# Reviewing a minibinder against a Streptomyces SseB domain

A valine on the face of a helix sits at the center of this site, a small hydrophobic knob flanked by an aspartate and a glutamate. The target is an SseB N-terminal domain-containing protein from an unclassified Streptomyces, and the sequence may represent just one domain of it.

Target sequence: MRRERELAAAAWLLVAAKDAKAARHEWATYGVALLRCGTLFSAVRMPADLVHAAADSEDREEVAHFLDVVLEGGPVIHDAGSRQFYALSPASTFRYWRIVGTECLGTDAFLGVPATDLTAPDPRCSAYWAVPMDGPGTLCVPGAVVKLVGIGRDALDRAEGEGDE

Starting minibinder, 90 residues: NPEKIEKIVGRGMGDDMVFLVPVSKMDEFKALYREYEEKRKEAMEEWKRITHSRDDFTIEEIHKVYREHVKVVRKIEKEFKKKVDAVIAQ

Modelled complex:
């Protein structure tokens, strides 16, 4: 069931922690743990305006479902505090990602990763899983992330051309 | 304990679904949930078949395909909840 997938995903993610025991305590206490990028995964950072434009919505549930479909089940973190979405991608993505308006976090970067059961906003932290990691090591396909970014850029460009202020 | 009730959290459309399932009905619930997951997976495969067939979809076309996908998933979710309600009401 879902709890088993959450636990397996958590175990996989903890391999990216400097100290797995400390990361578990960070999850329990703060809801978010700092995990190292570049070895097990990289993260494509996308501004919230880009993602919301792609989804044609700012409603949390509508955005979450849109992301789940377009990224074909790939995991996404939303940090509402920093207004960023992070598509967890293969570690190799960092080496070649070159899309303006986005950034891939890889080697030497850290990411605040919410506990795997934190799938909605929580007062403890600004981050949660907009699309949860469905099993250990499930990551976005980079081509799907490229498509998402393209949809969002086209939508922003149209909005600017029609109602630019 | 046949009167013991477990809280089960399932994945809905961008949010969680919450069920209060009697332990005596748990095997039936799990079978229904597995069927629900299979139907959601089929809907995702249809999304892939449509959207991977071309590389020149416009934003309007993608959103149209997406809206049809949403209708399908809403029906799957509604039917699943109806079946769960029937099992629990027994």
């Amino acid at each position: 069931m879902r709890r088993e997938r959450e636990l397996a995903a958590a175990a996989w993610l903890l391999v990216a922690a400097k100290d797995a025991k400390a990361a578990r305590h960070e999850w329990a206490t703060y809801g978010v743990a700092l995990l190292r990028c570049g070895t097990l995964f990289s993260a494509v950072r996308m501004p919230a305006d880009l993602v919301h434009a792609a989804a044609d919505s700012e409603d949390r549930e509508e955005v979450a479902h849109f992301l789940d479909v377009v990224l074909e089940g790939g995991p996404v973190i939303h940090d509402a505090g920093s207004r960023q979405f992070y598509a967890l991608s293969p570690a190799s993505t960092f080496r070649y990602w070159r899309i303006v308006g986005t950034e891939c976090l890889g080697t030497d970067a850290f990411l605040g990763v919410p506990a795997t059961d934190l799938t909605a906003p929580d007062p403890r932290c600004s981050a949660y899983w907009a699309v949860p990691m469905d099993g250990p090591g499930t990551l976005c396909v980079p081509g799907a992330v490229v498509k998402l970014v393209g949809i969002g850029r086209d939508a922003l460009d149209r909005a600017e051309g029609e109602g630019d202020e | 304990n046949p009167e013991k009730i477990e809280k089960i959290v399932g994945r809905g459309m961008g949010d969680d679904m919450v069920f209060l399932v009697p332990v005596s009905k748990m095997d039936e619930f799990k079978a229904l949930y597995r069927e629900y997951e299979e139907k959601r997976k089929e809907a995702m495969e249809e999304w892939k078949r449509i959207t991977h067939s071309r590389d020149d979809f416009t934003i309007e076309e993608i959103h149209k395909v997406y809206r049809e996908h949403v209708k399908v998933v809403r029906k799957i979710e509604k039917e699943f909840k109806k079946k769960v309600d029937a099992v629990i009401a027994q």

None of these binders has been made or tested, and every structure and binding effect below is a prediction.

The valine is the target's V69, and the starting binder surrounds it with M44 and W47 from helix 1 and Y66 and H69 from helix 2. Helix 1 also reaches the target's N-terminus, while the binder's strands and their connecting loop lie near the target's R2, E61 and P132. Each variant is compared with the working design, the best one up to that point. All substitutions are in the binder.

## The N-termini and the first strand

E3D is likely to be about neutral for binding the target. Neither glutamate nor the shorter aspartate makes a steady target contact from this loop, and the charge is conserved. The starting sequence remains the working design.

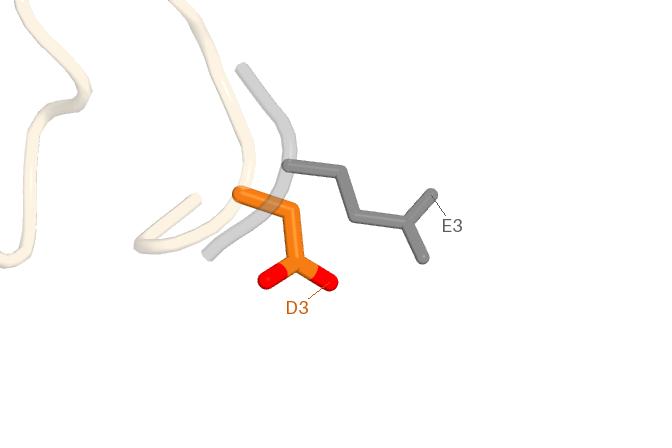
Close-up of E3D, with no target residue near enough to draw; throughout the close-ups, the old side chain is gray, the new one orange and target residues blue. The close-ups each come from a single predicted structure, whose polar contacts are dashed; the text counts only contacts that most of the models share.

Y33R weakens predicted binding. The tyrosine on helix 1 rests against the target's M1, which arginine only grazes. The binder's K30 also loses M1, and its E37 loses a salt bridge to the target's R5. A broad aromatic ring probably seats the methionine better than a flexible, charged chain does. Y33 stays.

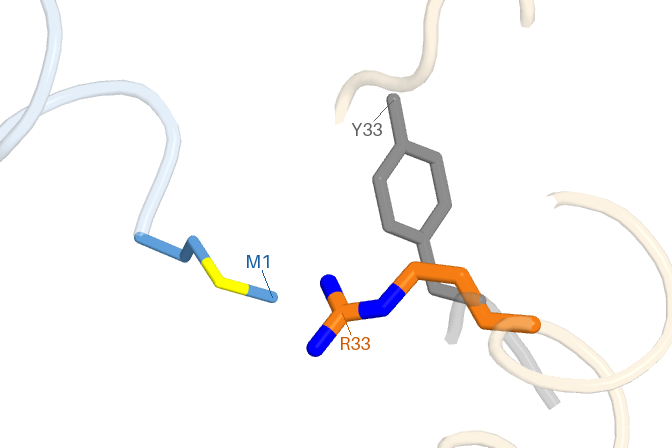
Y33R beside the target's M1.

For R11T, the model points to severely impaired binding. From strand 1, arginine forms a salt bridge with the target's D68 and lies against P132. With threonine, the binder has no reliable placement on the target, so its contacts cannot be read. A short, uncharged side chain plausibly lacks the reach for this position, and R11 is retained.

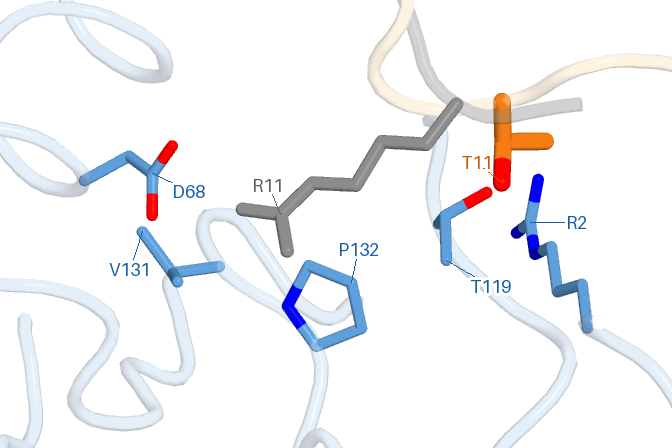
R11T, laid onto the earlier design's pose, with the target's R2, D68, T119, V131 and P132.

I8V is predicted to enhance affinity. Neither residue at this strand 1 position touches the target consistently, so the contacts do not explain the gain. I8V enters the working design.

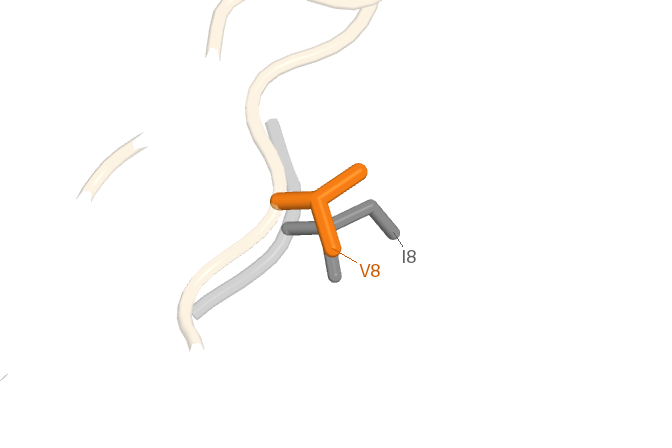
Close-up of I8V, with no target residue within drawing range.

## The central helix and its flanks

The computed effect of H69N is strongly unfavorable. The binder's histidine on helix 2 packs against the target's V69, whereas asparagine hydrogen-bonds to H65 instead. The binder's W47 also loses its hydrogen bond to the V69 backbone and its contact with E72. New salt bridges, from the binder's D15 to R60 and K48 to E72, do not compensate, which suggests that the fit around the valine matters more. H69 is kept.

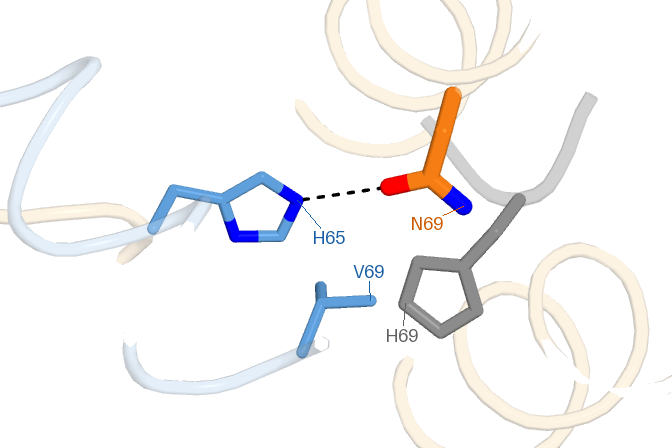
H69N with the target's H65 and V69.

D15F+W47F is likely to be highly detrimental to binding. In the working design, the loop residue D15 lies against the target's like-charged E61, while W47 covers V69, V70 and E72 and hydrogen-bonds to the V69 backbone. The variant has no dependable binding geometry, and this pair alone cannot show which substitution is responsible. Neither is adopted.

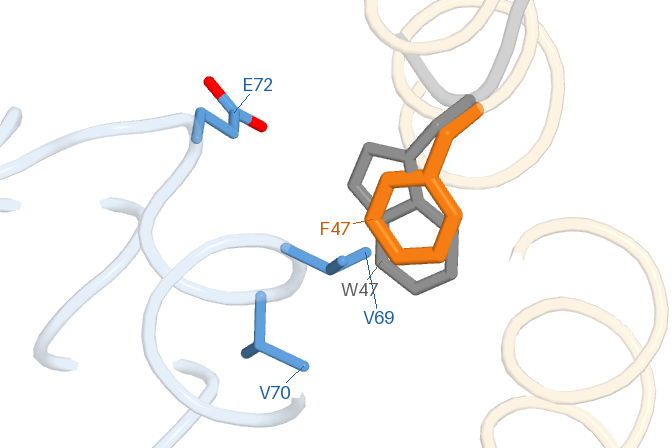
The W47F substitution of D15F+W47F, with the target's V69, V70 and E72.

Y66W sharply weakens modelled binding. Tryptophan still lies on the target's H65, F66 and V69, but lacks the hydrogen bond that tyrosine makes to the F66 backbone. Along helix 1, the binder's Y33 loses M1, E37 loses R5 and M44 loses E72. The bulkier ring may shift the whole binder, in addition to giving up the hydroxyl, so tyrosine remains.

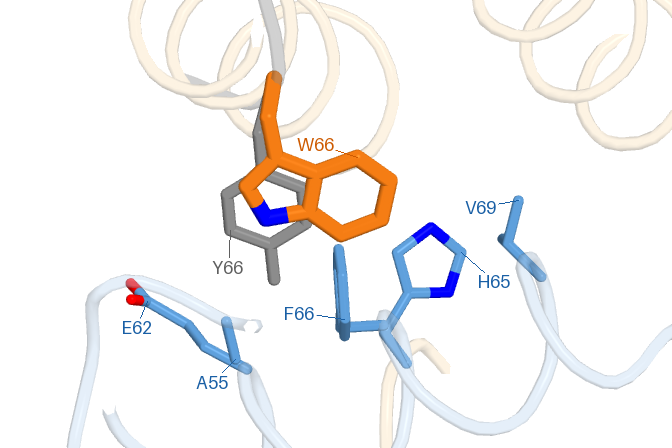
Y66W, with the old binder laid onto the new pose, among the target's A55, E62, H65, F66 and V69.

The model gives K48E greatly impaired binding. Lysine on helix 1 lies against the target's E72, and glutamate keeps that contact while placing one negative charge beside another. The binder's W47 loses E72 and its H63 no longer packs on the target's F66. Repulsion is the likely cause, and K48 stays.

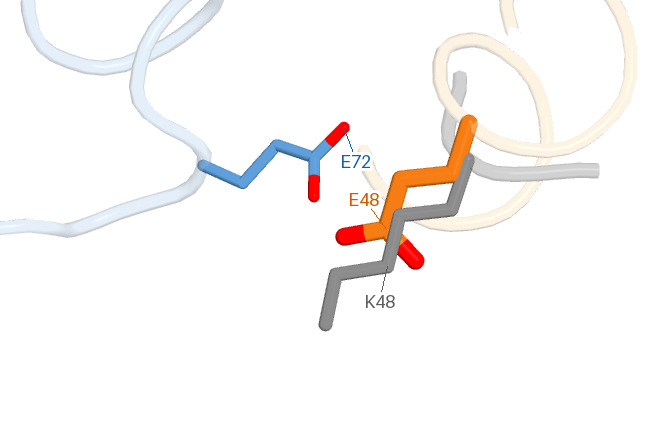
K48E next to the target's E72.

M44F is predicted to lower affinity drastically. Methionine fits against the target's V69 and E72, but with phenylalanine the model cannot settle on a binding arrangement. A flexible chain may follow this helix surface where a rigid ring cannot. The working design keeps M44.

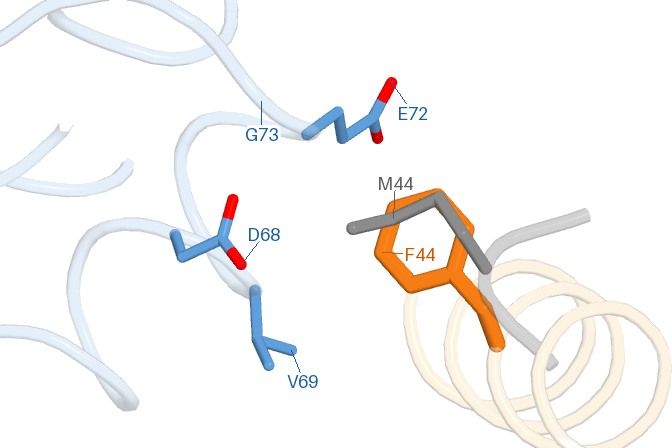
M44F with the target's D68, V69, E72 and G73.

The predicted effect of W47F alone is unfavorable. Phenylalanine still covers the target's V69 and V70, but it loses E72 and has no ring NH to donate to the V69 backbone. Both the size and the hydrogen bond of tryptophan probably count, and it is retained. This loss is milder than that of D15F+W47F, implying that D15F adds harm in that pair.

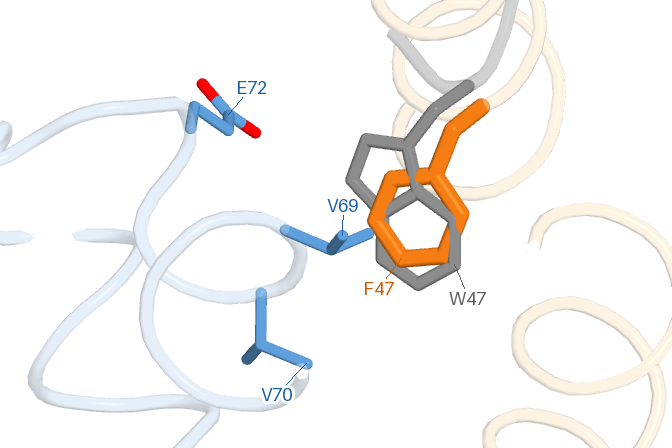
W47F against the target's V69, V70 and E72.

E37G+W47F is likely to be very damaging to binding. It removes both the salt bridge to the target's R5 and the tryptophan's backbone hydrogen bond, and no trustworthy complex emerges. Since W47F alone costs less, E37G appears to deepen the loss, perhaps through the missing charge or because glycine loosens helix 1. Both are set aside.

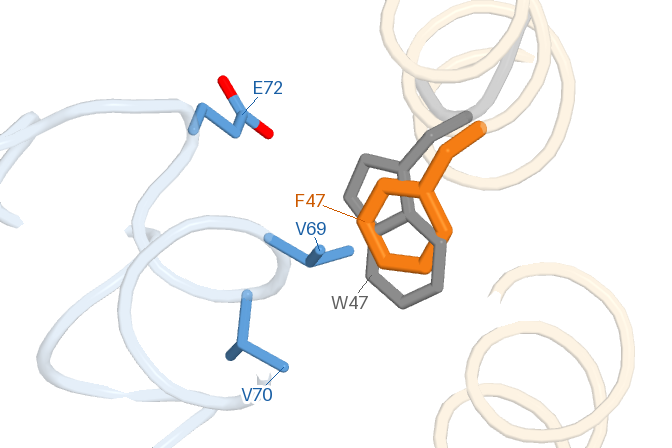
The W47F substitution of E37G+W47F, with the target's V69, V70 and E72.

## Helix 2 and the target's C-terminal helix

I59V improves predicted binding. In the working design, isoleucine touches the target's I151, while valine touches both I151 and D154. Removing one carbon may let this end of helix 2 sit closer while staying hydrophobic. That reading is tentative, since isoleucine also reaches D154 in the starting design. I59V joins I8V in the working design.

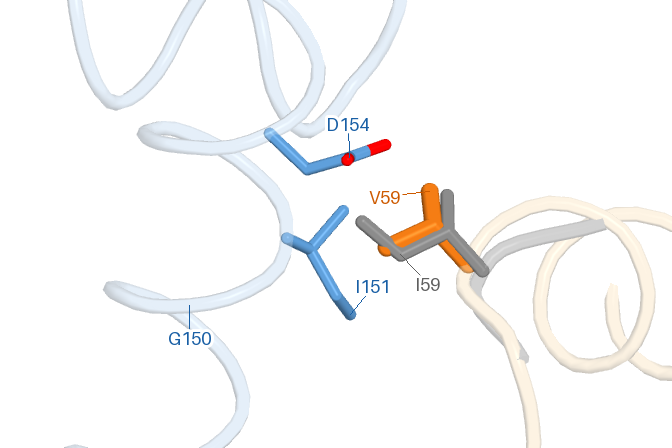
I59V with the target's G150, I151 and D154.

For H69Y, the model indicates impaired binding. Tyrosine keeps the contact with the target's V69, but the binder's R11 leaves P132 and the A130 backbone for salt bridges with D68 and D134, and its D15 loses E61. Covering the valine is evidently not enough. With both a smaller and a larger replacement faring worse, histidine seems to be the right size, and it stays.

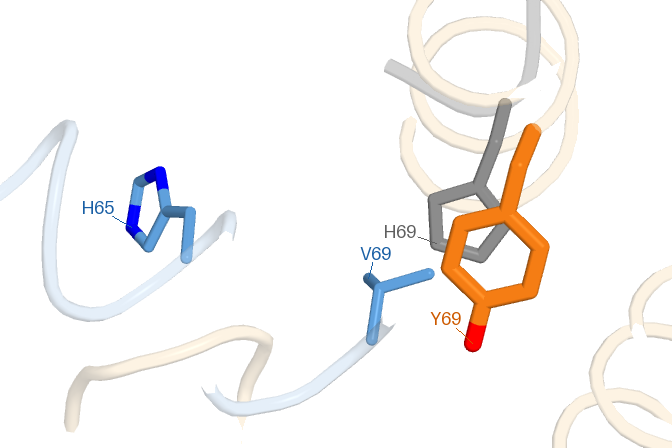
H69Y beside the target's H65 and V69.

## The edge around the target's N-terminus

R11Q is predicted to lower affinity. In the current working design, arginine hydrogen-bonds to the target's A130 backbone and rests on P132. Glutamine only brushes R2 and P132, and the binder's D16 loses its hydrogen bond to T119. The penalty is smaller than for threonine, though on a different working design, and both results fit a need for arginine's length and charged tip. R11 is kept.

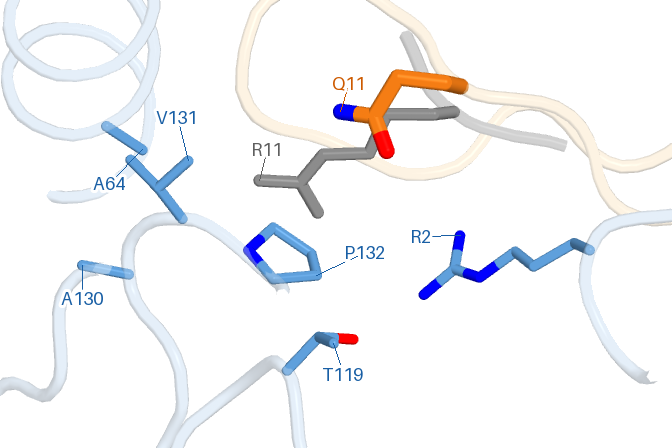
R11Q with the target's R2, A64, T119, A130, V131 and P132.

The computed effect of Y33H is strongly unfavorable. Histidine fails to hold the target's M1, and the binder's hydrogen bonds from R11 to A130 and D16 to T119 disappear as R11 turns to D68. As with arginine here, a more polar replacement gives up the methionine and disturbs other contacts, suggesting that tyrosine's larger ring steadies this edge. Y33 remains.

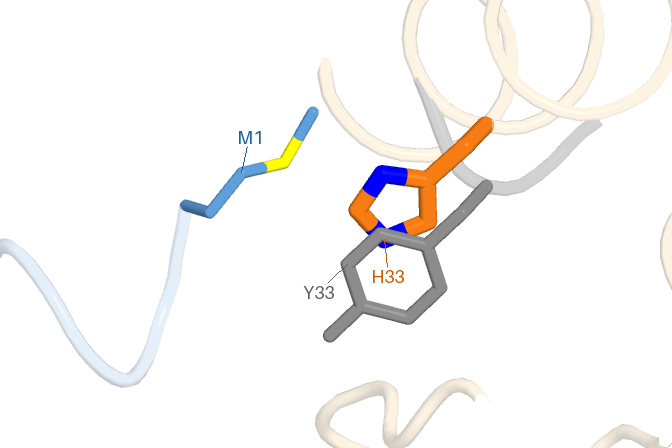
Y33H near the target's M1.

## The periphery of the interface

K81L+I88L is likely to benefit binding. Both positions are in helix 2 and have no steady target contact before or after. Leucine favors helices and might stabilize the binder, but the contacts offer no explanation, and neither substitution can be credited separately. Both enter the working design.

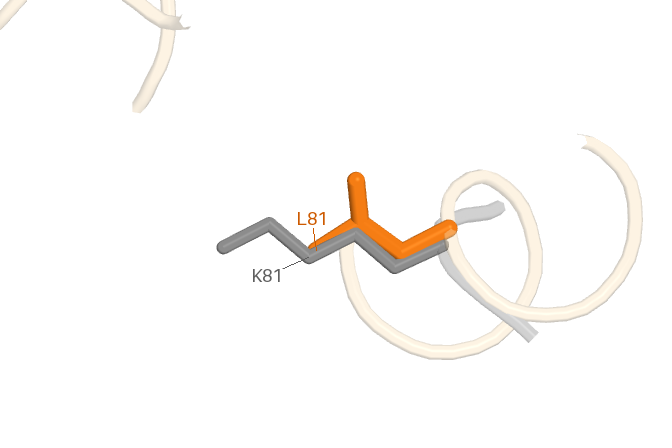
The K81L substitution of K81L+I88L, with no target residue near enough to show.

V9A+I62A greatly weakens predicted binding. Position 9 on strand 1 only skims the target's R2 with either residue, while alanine at 62 on helix 2 makes fuller contact with I151 than isoleucine did. Elsewhere, the binder's G10 loses its backbone hydrogen bond to R2, and R11 trades A130 and P132 for D68. Trimming these hydrophobic side chains may undermine the binder's own packing, although their effects cannot be separated. The pair is not carried forward.

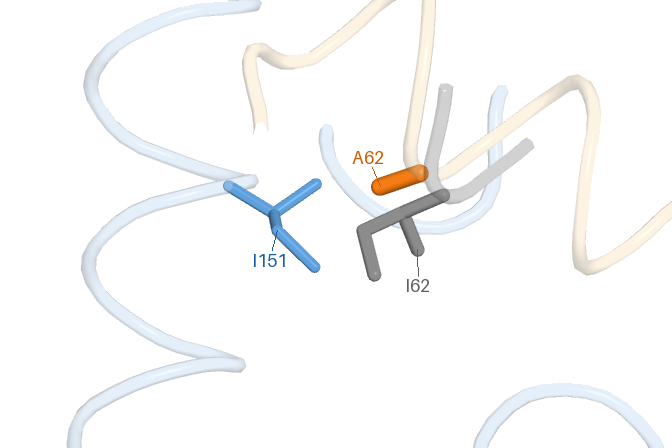
The I62A substitution of V9A+I62A, beside the target's I151.

The model leaves binding essentially unaltered by D15E. Either acid sits against the target's E61, so the extra methylene preserves both the contact and the like-charge pairing. The working design keeps D15.

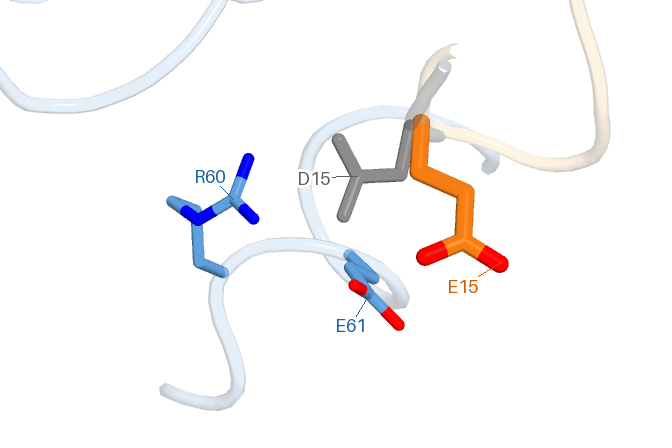
D15E with the target's R60 and E61.

## What the target asks of a binder

The best design overall is I8V+I59V+K81L+I88L. It is predicted to bind far better than the starting design, with a confidently modelled interface.

Final sequence: NPEKIEKVVGRGMGDDMVFLVPVSKMDEFKALYREYEEKRKEAMEEWKRITHSRDDFTVEEIHKVYREHVKVVRKIEKEFLKKVDAVLAQ

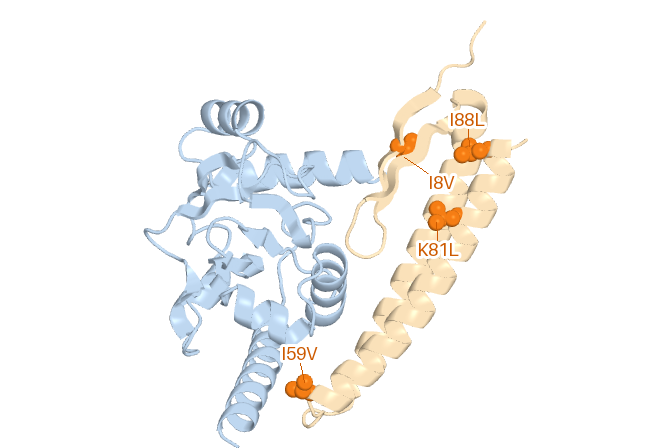
The whole final complex, with the target pale blue, the binder pale orange and the side chains that differ from the start as orange spheres.

The predictions favor a close fit around the target's V69. On the binder, that means flexible methionine at 44, histidine at 69, and tryptophan at 47 and tyrosine at 66, whose rings both pack and hydrogen-bond to the target's backbone. The neighboring E72 is best met by lysine at 48 rather than an acid. The binder's R40 pairs with D68 and its H52 hydrogen-bonds to E72, though neither is varied here.

At the edges, the predictions favor tyrosine at binder position 33 for the target's M1, arginine at 11 for P132 and the A130 backbone, and valine at 59 for I151. Glutamate at 37, facing R5, looks worth keeping on the evidence of a paired substitution, and either acid serves at 15.

The changes to avoid are bulkier rings at 44, 66 or 69, the smaller replacements tried at 11, 33, 47 and 69, arginine at 33, and alanines at 9 and 62 together. New salt bridges are a poor guide, since they appear in several variants predicted to bind worse. The modelled gains come instead from a small trim at the rim and from substitutions away from the target, with the central contacts left intact.